The binder covers a patch of helices and adjoining loops on an XRE family transcriptional regulator from Nitrosococcus. Alanines and leucines give this surface a nonpolar character, with acidic residues and lysines nearby. The binding effects described here are predictions, obtained by rating computer-built interfaces, and neither structures nor outcomes are measured.

The target, possibly one domain of the protein, is: MSVGKNIKGLRIAAGLTQTQLAKEARINQSGLSKIEREENESITLPTLRKIAKALDCSVVALLEDKDKGKKLRELT

The starting binder, a nanobody (VHH), is: QVQLQESGGGLVQPGGSLRLSCAASGFTFSDSDMSWVRQAPGEGREWVSSIFPTGKYIYYADSVKGRFTIARDNVKNTLYLLMDSLKSDDTAVYYCAKTWIDGYGGLLVDYWGQGTQVTVSS

Predicted structure:
Amino acid sequence: MSVGKNIKGLRIAAGLTQTQLAKEARINQSGLSKIEREENESITLPTLRKIAKALDCSVVALLEDKDKGKKLRELT
Amino acid sequence: QVQLQESGGGLVQPGGSLRLSCAASGFTFSDSDMSWVRQAPGEGREWVSSIFPTGKYIYYADSVKGRFTIARDNVKNTLYLLMDSLKSDDTAVYYCAKTWIDGYGGLLVDYWGQGTQVTVSS
């Protein structure tokens, strides 16, 4: 389970670069890159809220274990 | 329990229009990614369009871009697909889907609706 992986997946699905998401979330791009690579030891709740809003999702969606129990088919 | 109930399908002439609706219950609709997916006879499923919870991000398959409009009403828990300039190639069963995004940007389906038939023929 990884908050950074969830952020990356939603960003890619939204069609955004890291630079675009960082601008939209009003955070530093290098900080976002570290978050997505899971190199940030702690992510503050305010930072998570900014990212979630920029990605049009809930903070809960960023925290969910999306790799568990999912056997449904992919769409292309 | 999750329910997705599509309506609005039917027989229409080429160049015509239809509006599909999908009534959703059993989950927090306003927090969910929603999609339309279609399946023509003898073919695999083809993603048509997706809309994020507030509608901030909206995406269309190239085959429908400019002709179809996805919308949602988070008060009525309803997903819509407005289909204009219909072609014979649009003939398919159209499914409403509650979808989610994996860690690689892939679109996956949590729940399918029952589907509504759209037939475009002269």

Numbering is sequential along each chain and follows no antibody scheme. Initially, the binder's CDR2 loop gathers around target A14 and D56, CDR3 reaches target K5, L10, A13, K66 and L75, and framework W47 also rests on target L75. Each round applies swaps to the parent sequence, meaning the best binder so far.

Round 1 tries Y59F+D110L. Binder Y59, in CDR2, lies against target A14 and hydrogen-bonds to its backbone, while D110, in CDR3, has no consistent partner. Predicted affinity decreases, and the swaps are dropped. The model cannot place this variant reliably. Phenylalanine lacks the hydroxyl needed for that hydrogen bond, a plausible cost, although the two swaps are not separated.

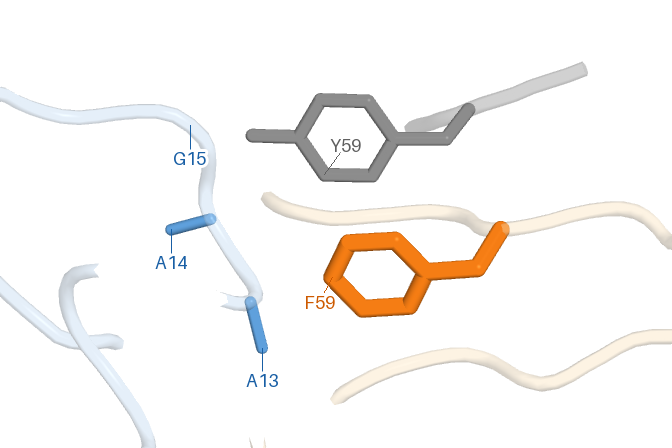
Y59F is shown with the old side chain in gray, the new one in orange, and target A13, A14 and G15 in blue. The close-ups each come from a single predicted structure, whose polar contacts are dashed; some don't hold up in repeat predictions, and the text doesn't count them.

Round 2 tests T54H+D110R. In CDR2, T54 hydrogen-bonds to target D56 through both backbone and side chain, whereas binder D110 makes no lasting contact. The variant is less likely to bind, by the model, and is set aside. No dependable binding geometry emerges. A small hydroxyl-bearing residue may fit the aspartate better than an imidazole ring does, but the arginine could also contribute.

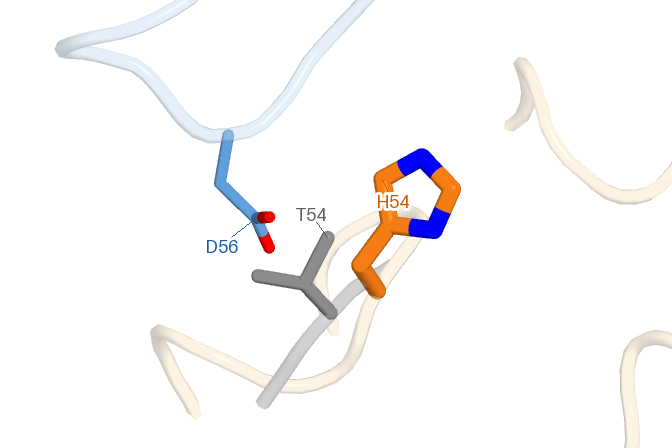
T54H is shown beside target D56.

Round 3 makes the single CDR3 swap I101W. The isoleucine sits against target L10 and A13, and its backbone hydrogen-bonds to target K66. The swap is predicted to be harmful, so isoleucine stays. The variant's placement is uncertain, but an indole may simply be too large to lie this close to the helix.

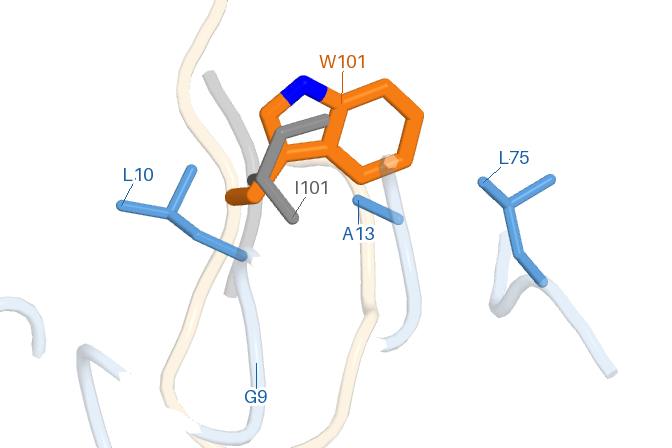
I101W is shown with target G9, L10, A13 and L75.

Round 4 combines Y57R+L108M. Binder Y57, in CDR2, contacts target A14, L16, L55 and D56 and hydrogen-bonds to the backbone of target A54; L108, in CDR3, grazes target L72. Predicted affinity is about unchanged, and the parent sequence stands. The arginine gives up target L16 and L55 and takes over the salt bridge to target E24 from binder K56, while binder Y59 loses its hydrogen bond. The methionine lies along target G69, K70 and K71. Gains around CDR3 may offset losses in CDR2.

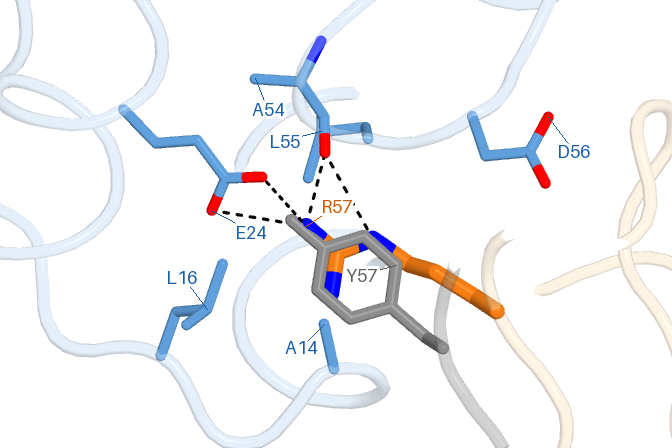
Y57R is shown among target A14, L16, E24, A54, L55 and D56.

Round 5 introduces G106R+L107F in CDR3, where G106 has no regular partner and L107 leans on target L75. The result is a large predicted gain, and both swaps enter the parent sequence. The phenylalanine meets target A13, and the arginine only brushes target E74. An aromatic ring covering the helix and a positive charge near a glutamate could each help, but these modest contacts do not fully explain so large a change, and neither swap can be credited alone.

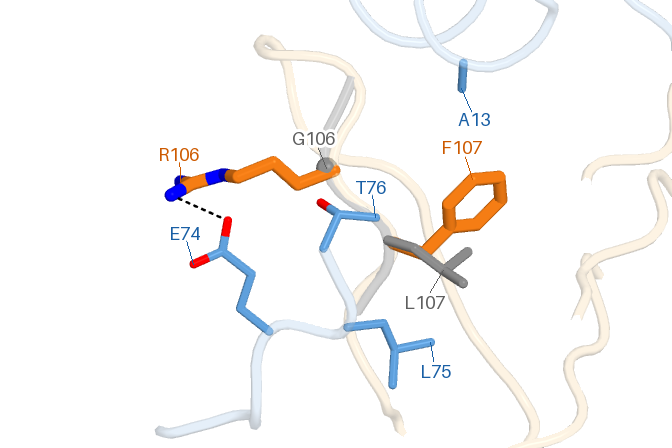
G106R+L107F is shown with target A13, E74, L75 and T76.

Round 6 turns to CDR1 with D33H, replacing an aspartate that has no stable contact with the target. Predicted affinity increases, and H33 is carried forward. The histidine makes only glancing contact with target L10, but binder I101 now reaches target G9, and binder D110 forms a salt bridge with target K70. The benefit may be indirect: removing a charge near a nonpolar patch could let CDR3 settle more closely.

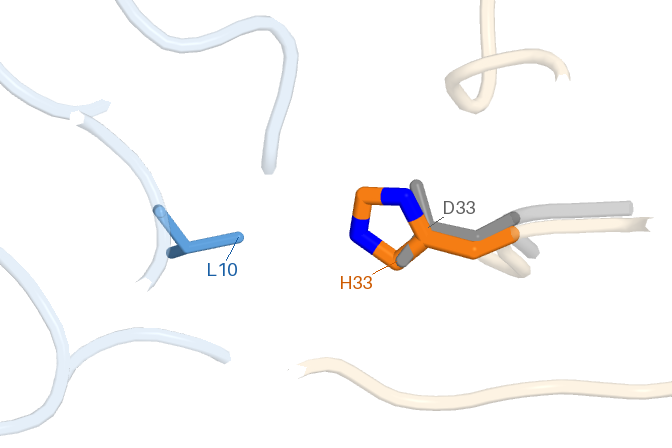
D33H is shown near target L10.

Round 7 applies S35T+L108W. Binder S35, in CDR1, has no persistent contact, and binder L108 now rests on target L72. The pair is inferior by the score and is discarded. The threonine skims target L75 and the tryptophan spans target L72 and R73, but binder I101 loses target G9. Extra bulk against the target's terminal loop may shift CDR3 on the helix.

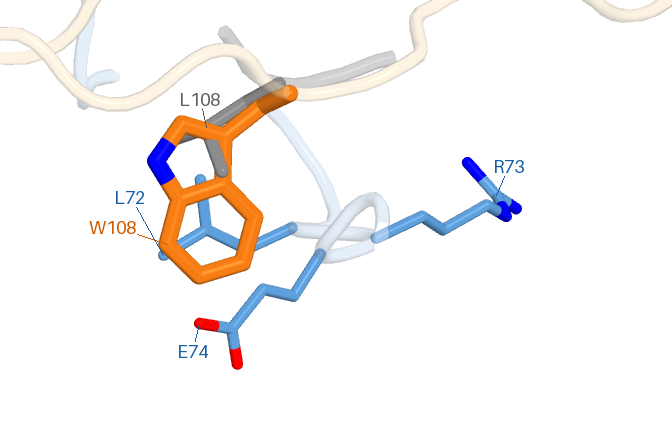
L108W is shown with target L72, R73 and E74.

Round 8 examines F52N+G105V. In CDR2, F52 covers target A13, A14 and D56; in CDR3, G105 lightly touches target G9, I12 and A13. Predicted affinity decreases sharply, and neither swap is kept. The model finds no convincing arrangement for the complex. Loss of the aromatic surface, crowding at the former glycine, or both could be responsible.

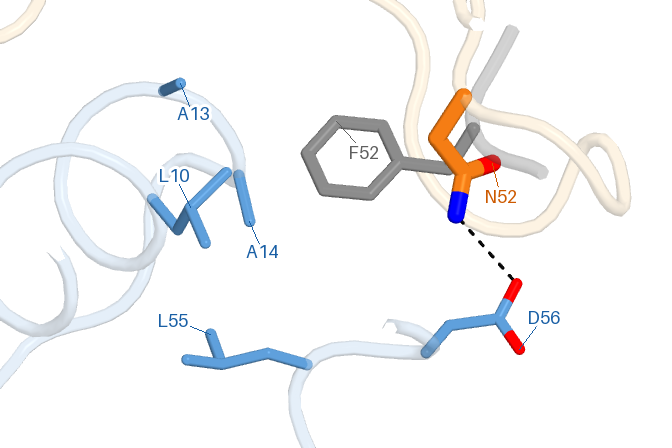
F52N is shown with target L10, A13, A14, L55 and D56.

Round 9 makes the swap P53N, at a CDR2 proline that abuts target D56. It is predicted to be harmless but brings no advantage, so proline remains. The asparagine adds backbone hydrogen bonds to target D56 and touches target C57. Binder G55 also bonds to that aspartate, and binder R106 pairs with target E74. The new polar contacts may only repay the cost of shedding water and losing proline's rigidity.

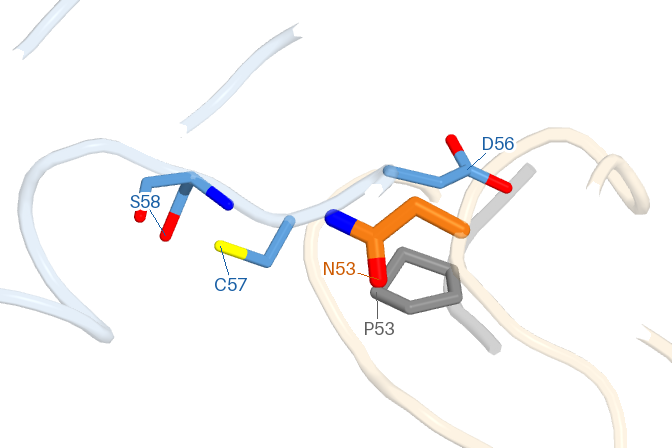
P53N is shown beside target D56, C57 and S58.

Round 10 tries F52Y+G105V, replacing the binder ring that covers target A13, A14 and D56 and the glycine that skirts target G9, I12 and A13. A large predicted loss follows, leaving the parent sequence as it is. The tyrosine hydrogen-bonds to the backbone of target L10 and A14 but leaves target A13, while the valine presses on target I12 and A13. The added atoms may disturb a close fit despite making new contacts.

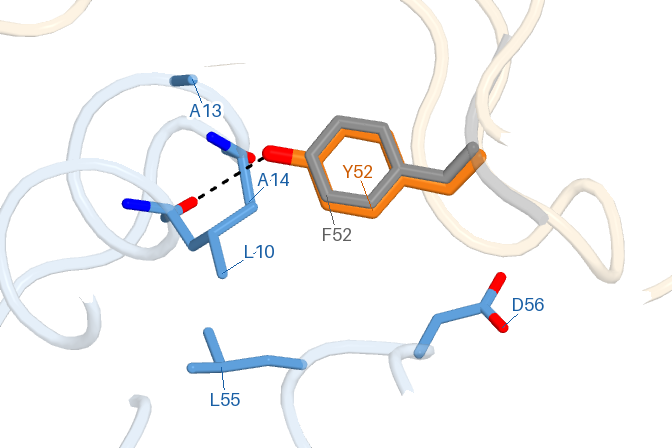
F52Y is shown with target L10, A13, A14, L55 and D56.

Round 11 tests Y104W in CDR3, where the tyrosine has only marginal contact with target K5, G9 and I12. The variant is about as likely to bind, by the model, and is not adopted. Tryptophan lies against target K5. The position seems peripheral enough to accept either aromatic residue.

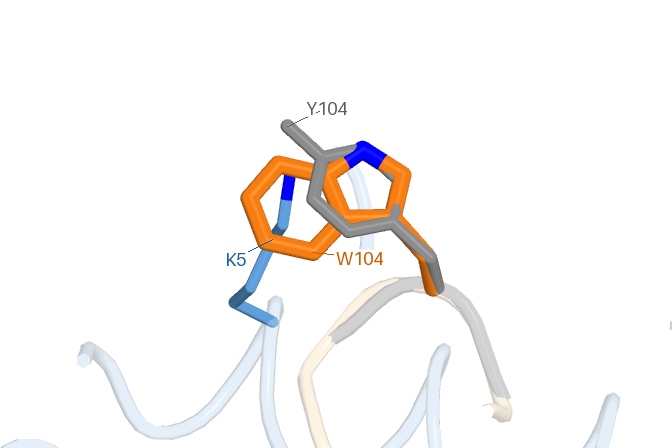
Y104W is shown next to target K5.

Round 12 introduces T99R at a CDR3 position with no settled target contact. The swap is predicted to be harmful and is rejected. The arginine just reaches target L75 and gains no salt bridge. The contacts offer little explanation, though a long, charged side chain might disturb the loop's shape.

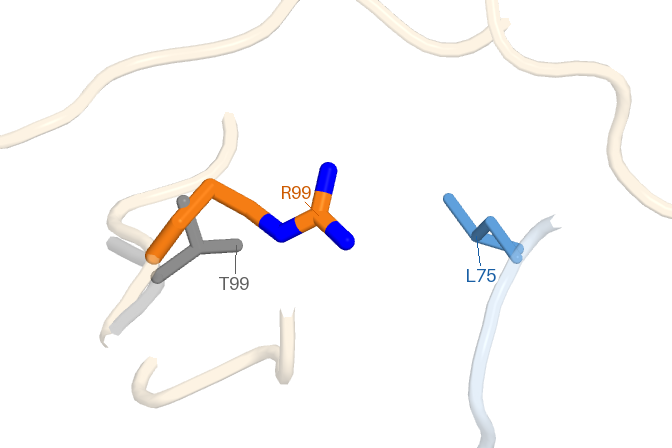
T99R is shown near target L75.

Round 13 applies G105I alone, at the binder glycine that grazes target G9, I12 and A13. The variant is far inferior by the score, and glycine is retained. No reliable bound structure is obtained. Together with both valine variants, this suggests that a branched side chain either crowds the helix or prevents a backbone turn that glycine allows. It also means that the losses in rounds 8 and 10 need not arise from binder position 52.

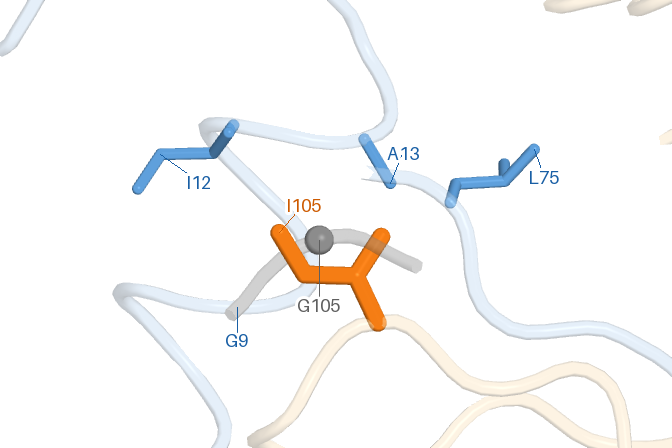
G105I is shown with target G9, I12, A13 and L75.

Round 14 takes Y57R by itself. The binder tyrosine still contacts target A14, L16, L55 and D56 and bonds to the backbone of target A54. Predicted affinity decreases steeply, so tyrosine stays. Arginine preserves that bond but again abandons both leucines and displaces binder K56 from target E24. It apparently sacrifices nonpolar packing merely to exchange one salt bridge for another, and a new bridge from binder R106 to target E74 does not rescue it. The neutral result of round 4 may reflect compensation by L108M or the different parent sequence.

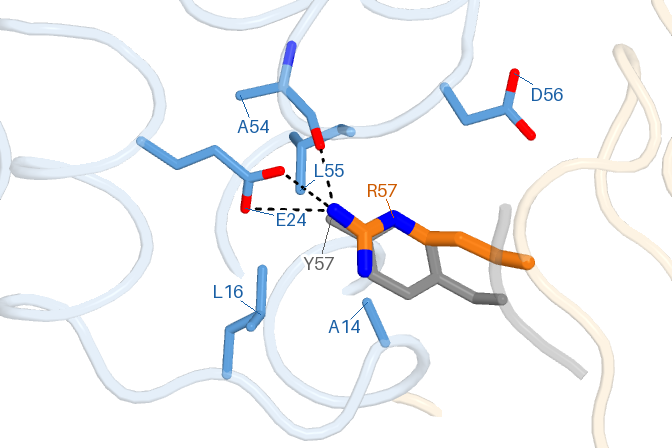
Y57R is shown with target L16, E24, A54, L55 and D56.

Round 15 combines Y57W+D110N. Binder Y57 occupies the site formed by target A14, L16, A54, L55 and D56, and binder D110 holds a salt bridge to target K70. This variant is much less likely to bind, by the model, and is dropped. Tryptophan keeps most of the tyrosine's contacts and adds target E24 but loses target D56, while asparagine only brushes target K70 and K71. Either the larger ring or the missing charge pair could account for the decline.

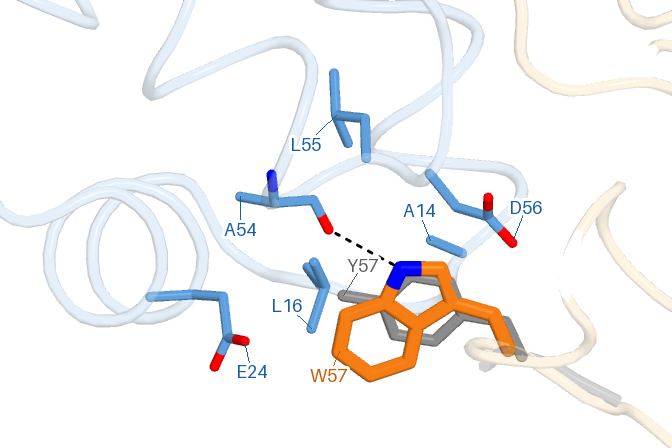
Y57W is shown among target A14, L16, E24, A54, L55 and D56.

Round 16 pairs P53N+F107L. The binder proline touches target D56, and the phenylalanine lies against target A13 and T76. There is no clear predicted gain or loss, and the parent sequence is kept. Asparagine again adds backbone bonds to target D56, and leucine returns to target L75. Since P53N alone is neutral, binder position 107 appears to accept either hydrophobic residue here. This hints that G106R matters in round 5, without establishing it.

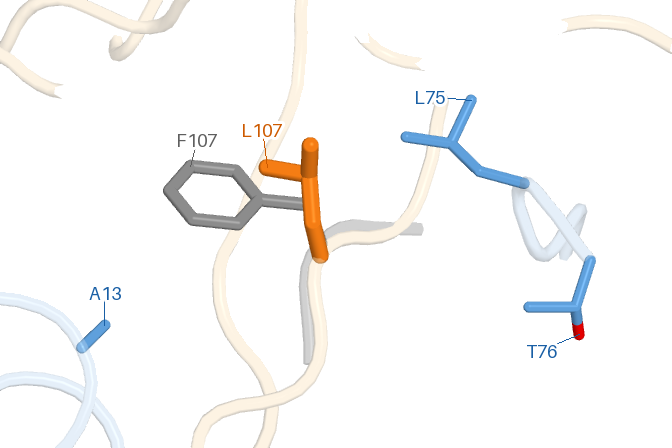
F107L is shown with target A13, L75 and T76.

Round 17 tests F52L+F107L, replacing the binder rings that contact target A13, A14 and D56 and target A13 and T76, respectively. The outcome is a large predicted loss, and both swaps are discarded. The model gives no trustworthy placement. Because F107L is tolerated in round 16, F52L is the likelier cause, perhaps because leucine cannot supply a broad, flat face over the alanines. Removing both rings from target A13 together may also matter.

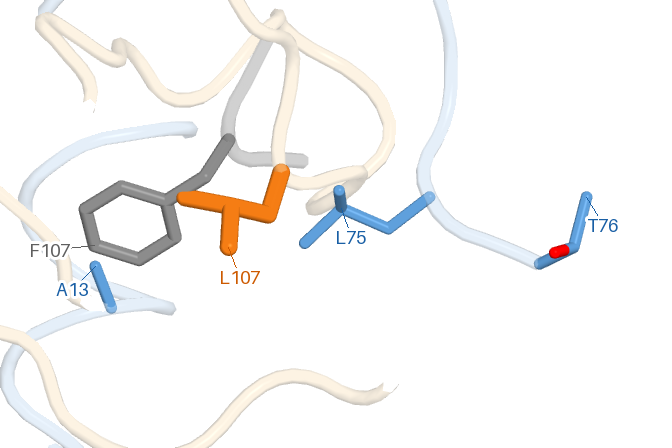
F107L is shown beside target A13, L75 and T76.

The best design overall carries D33H+G106R+L107F. It is far superior to the starting nanobody by the score, and its interface is predicted with moderate confidence.

Its sequence is: QVQLQESGGGLVQPGGSLRLSCAASGFTFSDSHMSWVRQAPGEGREWVSSIFPTGKYIYYADSVKGRFTIARDNVKNTLYLLMDSLKSDDTAVYYCAKTWIDGYGRFLVDYWGQGTQVTVSS

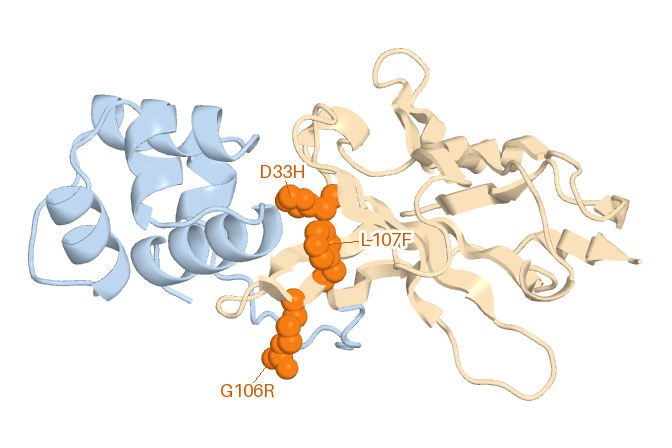
The whole final complex is shown with the target in pale blue, the binder in pale orange, and the side chains of D33H+G106R+L107F as orange spheres.

Against this target, the predictions favor a binder that covers the alanine and leucine patch with well-fitted nonpolar side chains and surrounds target D56 with hydrogen-bond donors. In CDR2, that means aromatic F52 and Y57, with K56 paired to target E24. The hydroxyls of binder T54 and Y59 also appear worth keeping, although each is changed only alongside another swap. In CDR3, the predictions favor aliphatic I101 against the helix, glycine at 105, and R106 together with a hydrophobic residue at 107. Binder W47, W100 and L108 contact the target's terminal loop, and acidic D110 pairs with target K70. In CDR1, histidine is preferred to aspartate at 33.

The model tolerates asparagine at binder position 53 and tryptophan at 104, without benefit. It disfavors branched side chains at binder position 105, tryptophan at 101, arginine at 99, arginine alone at 57 and, probably, replacement of F52. Extra hydrogen bonds or salt bridges do not by themselves raise predicted affinity, particularly when they come at the expense of existing nonpolar packing.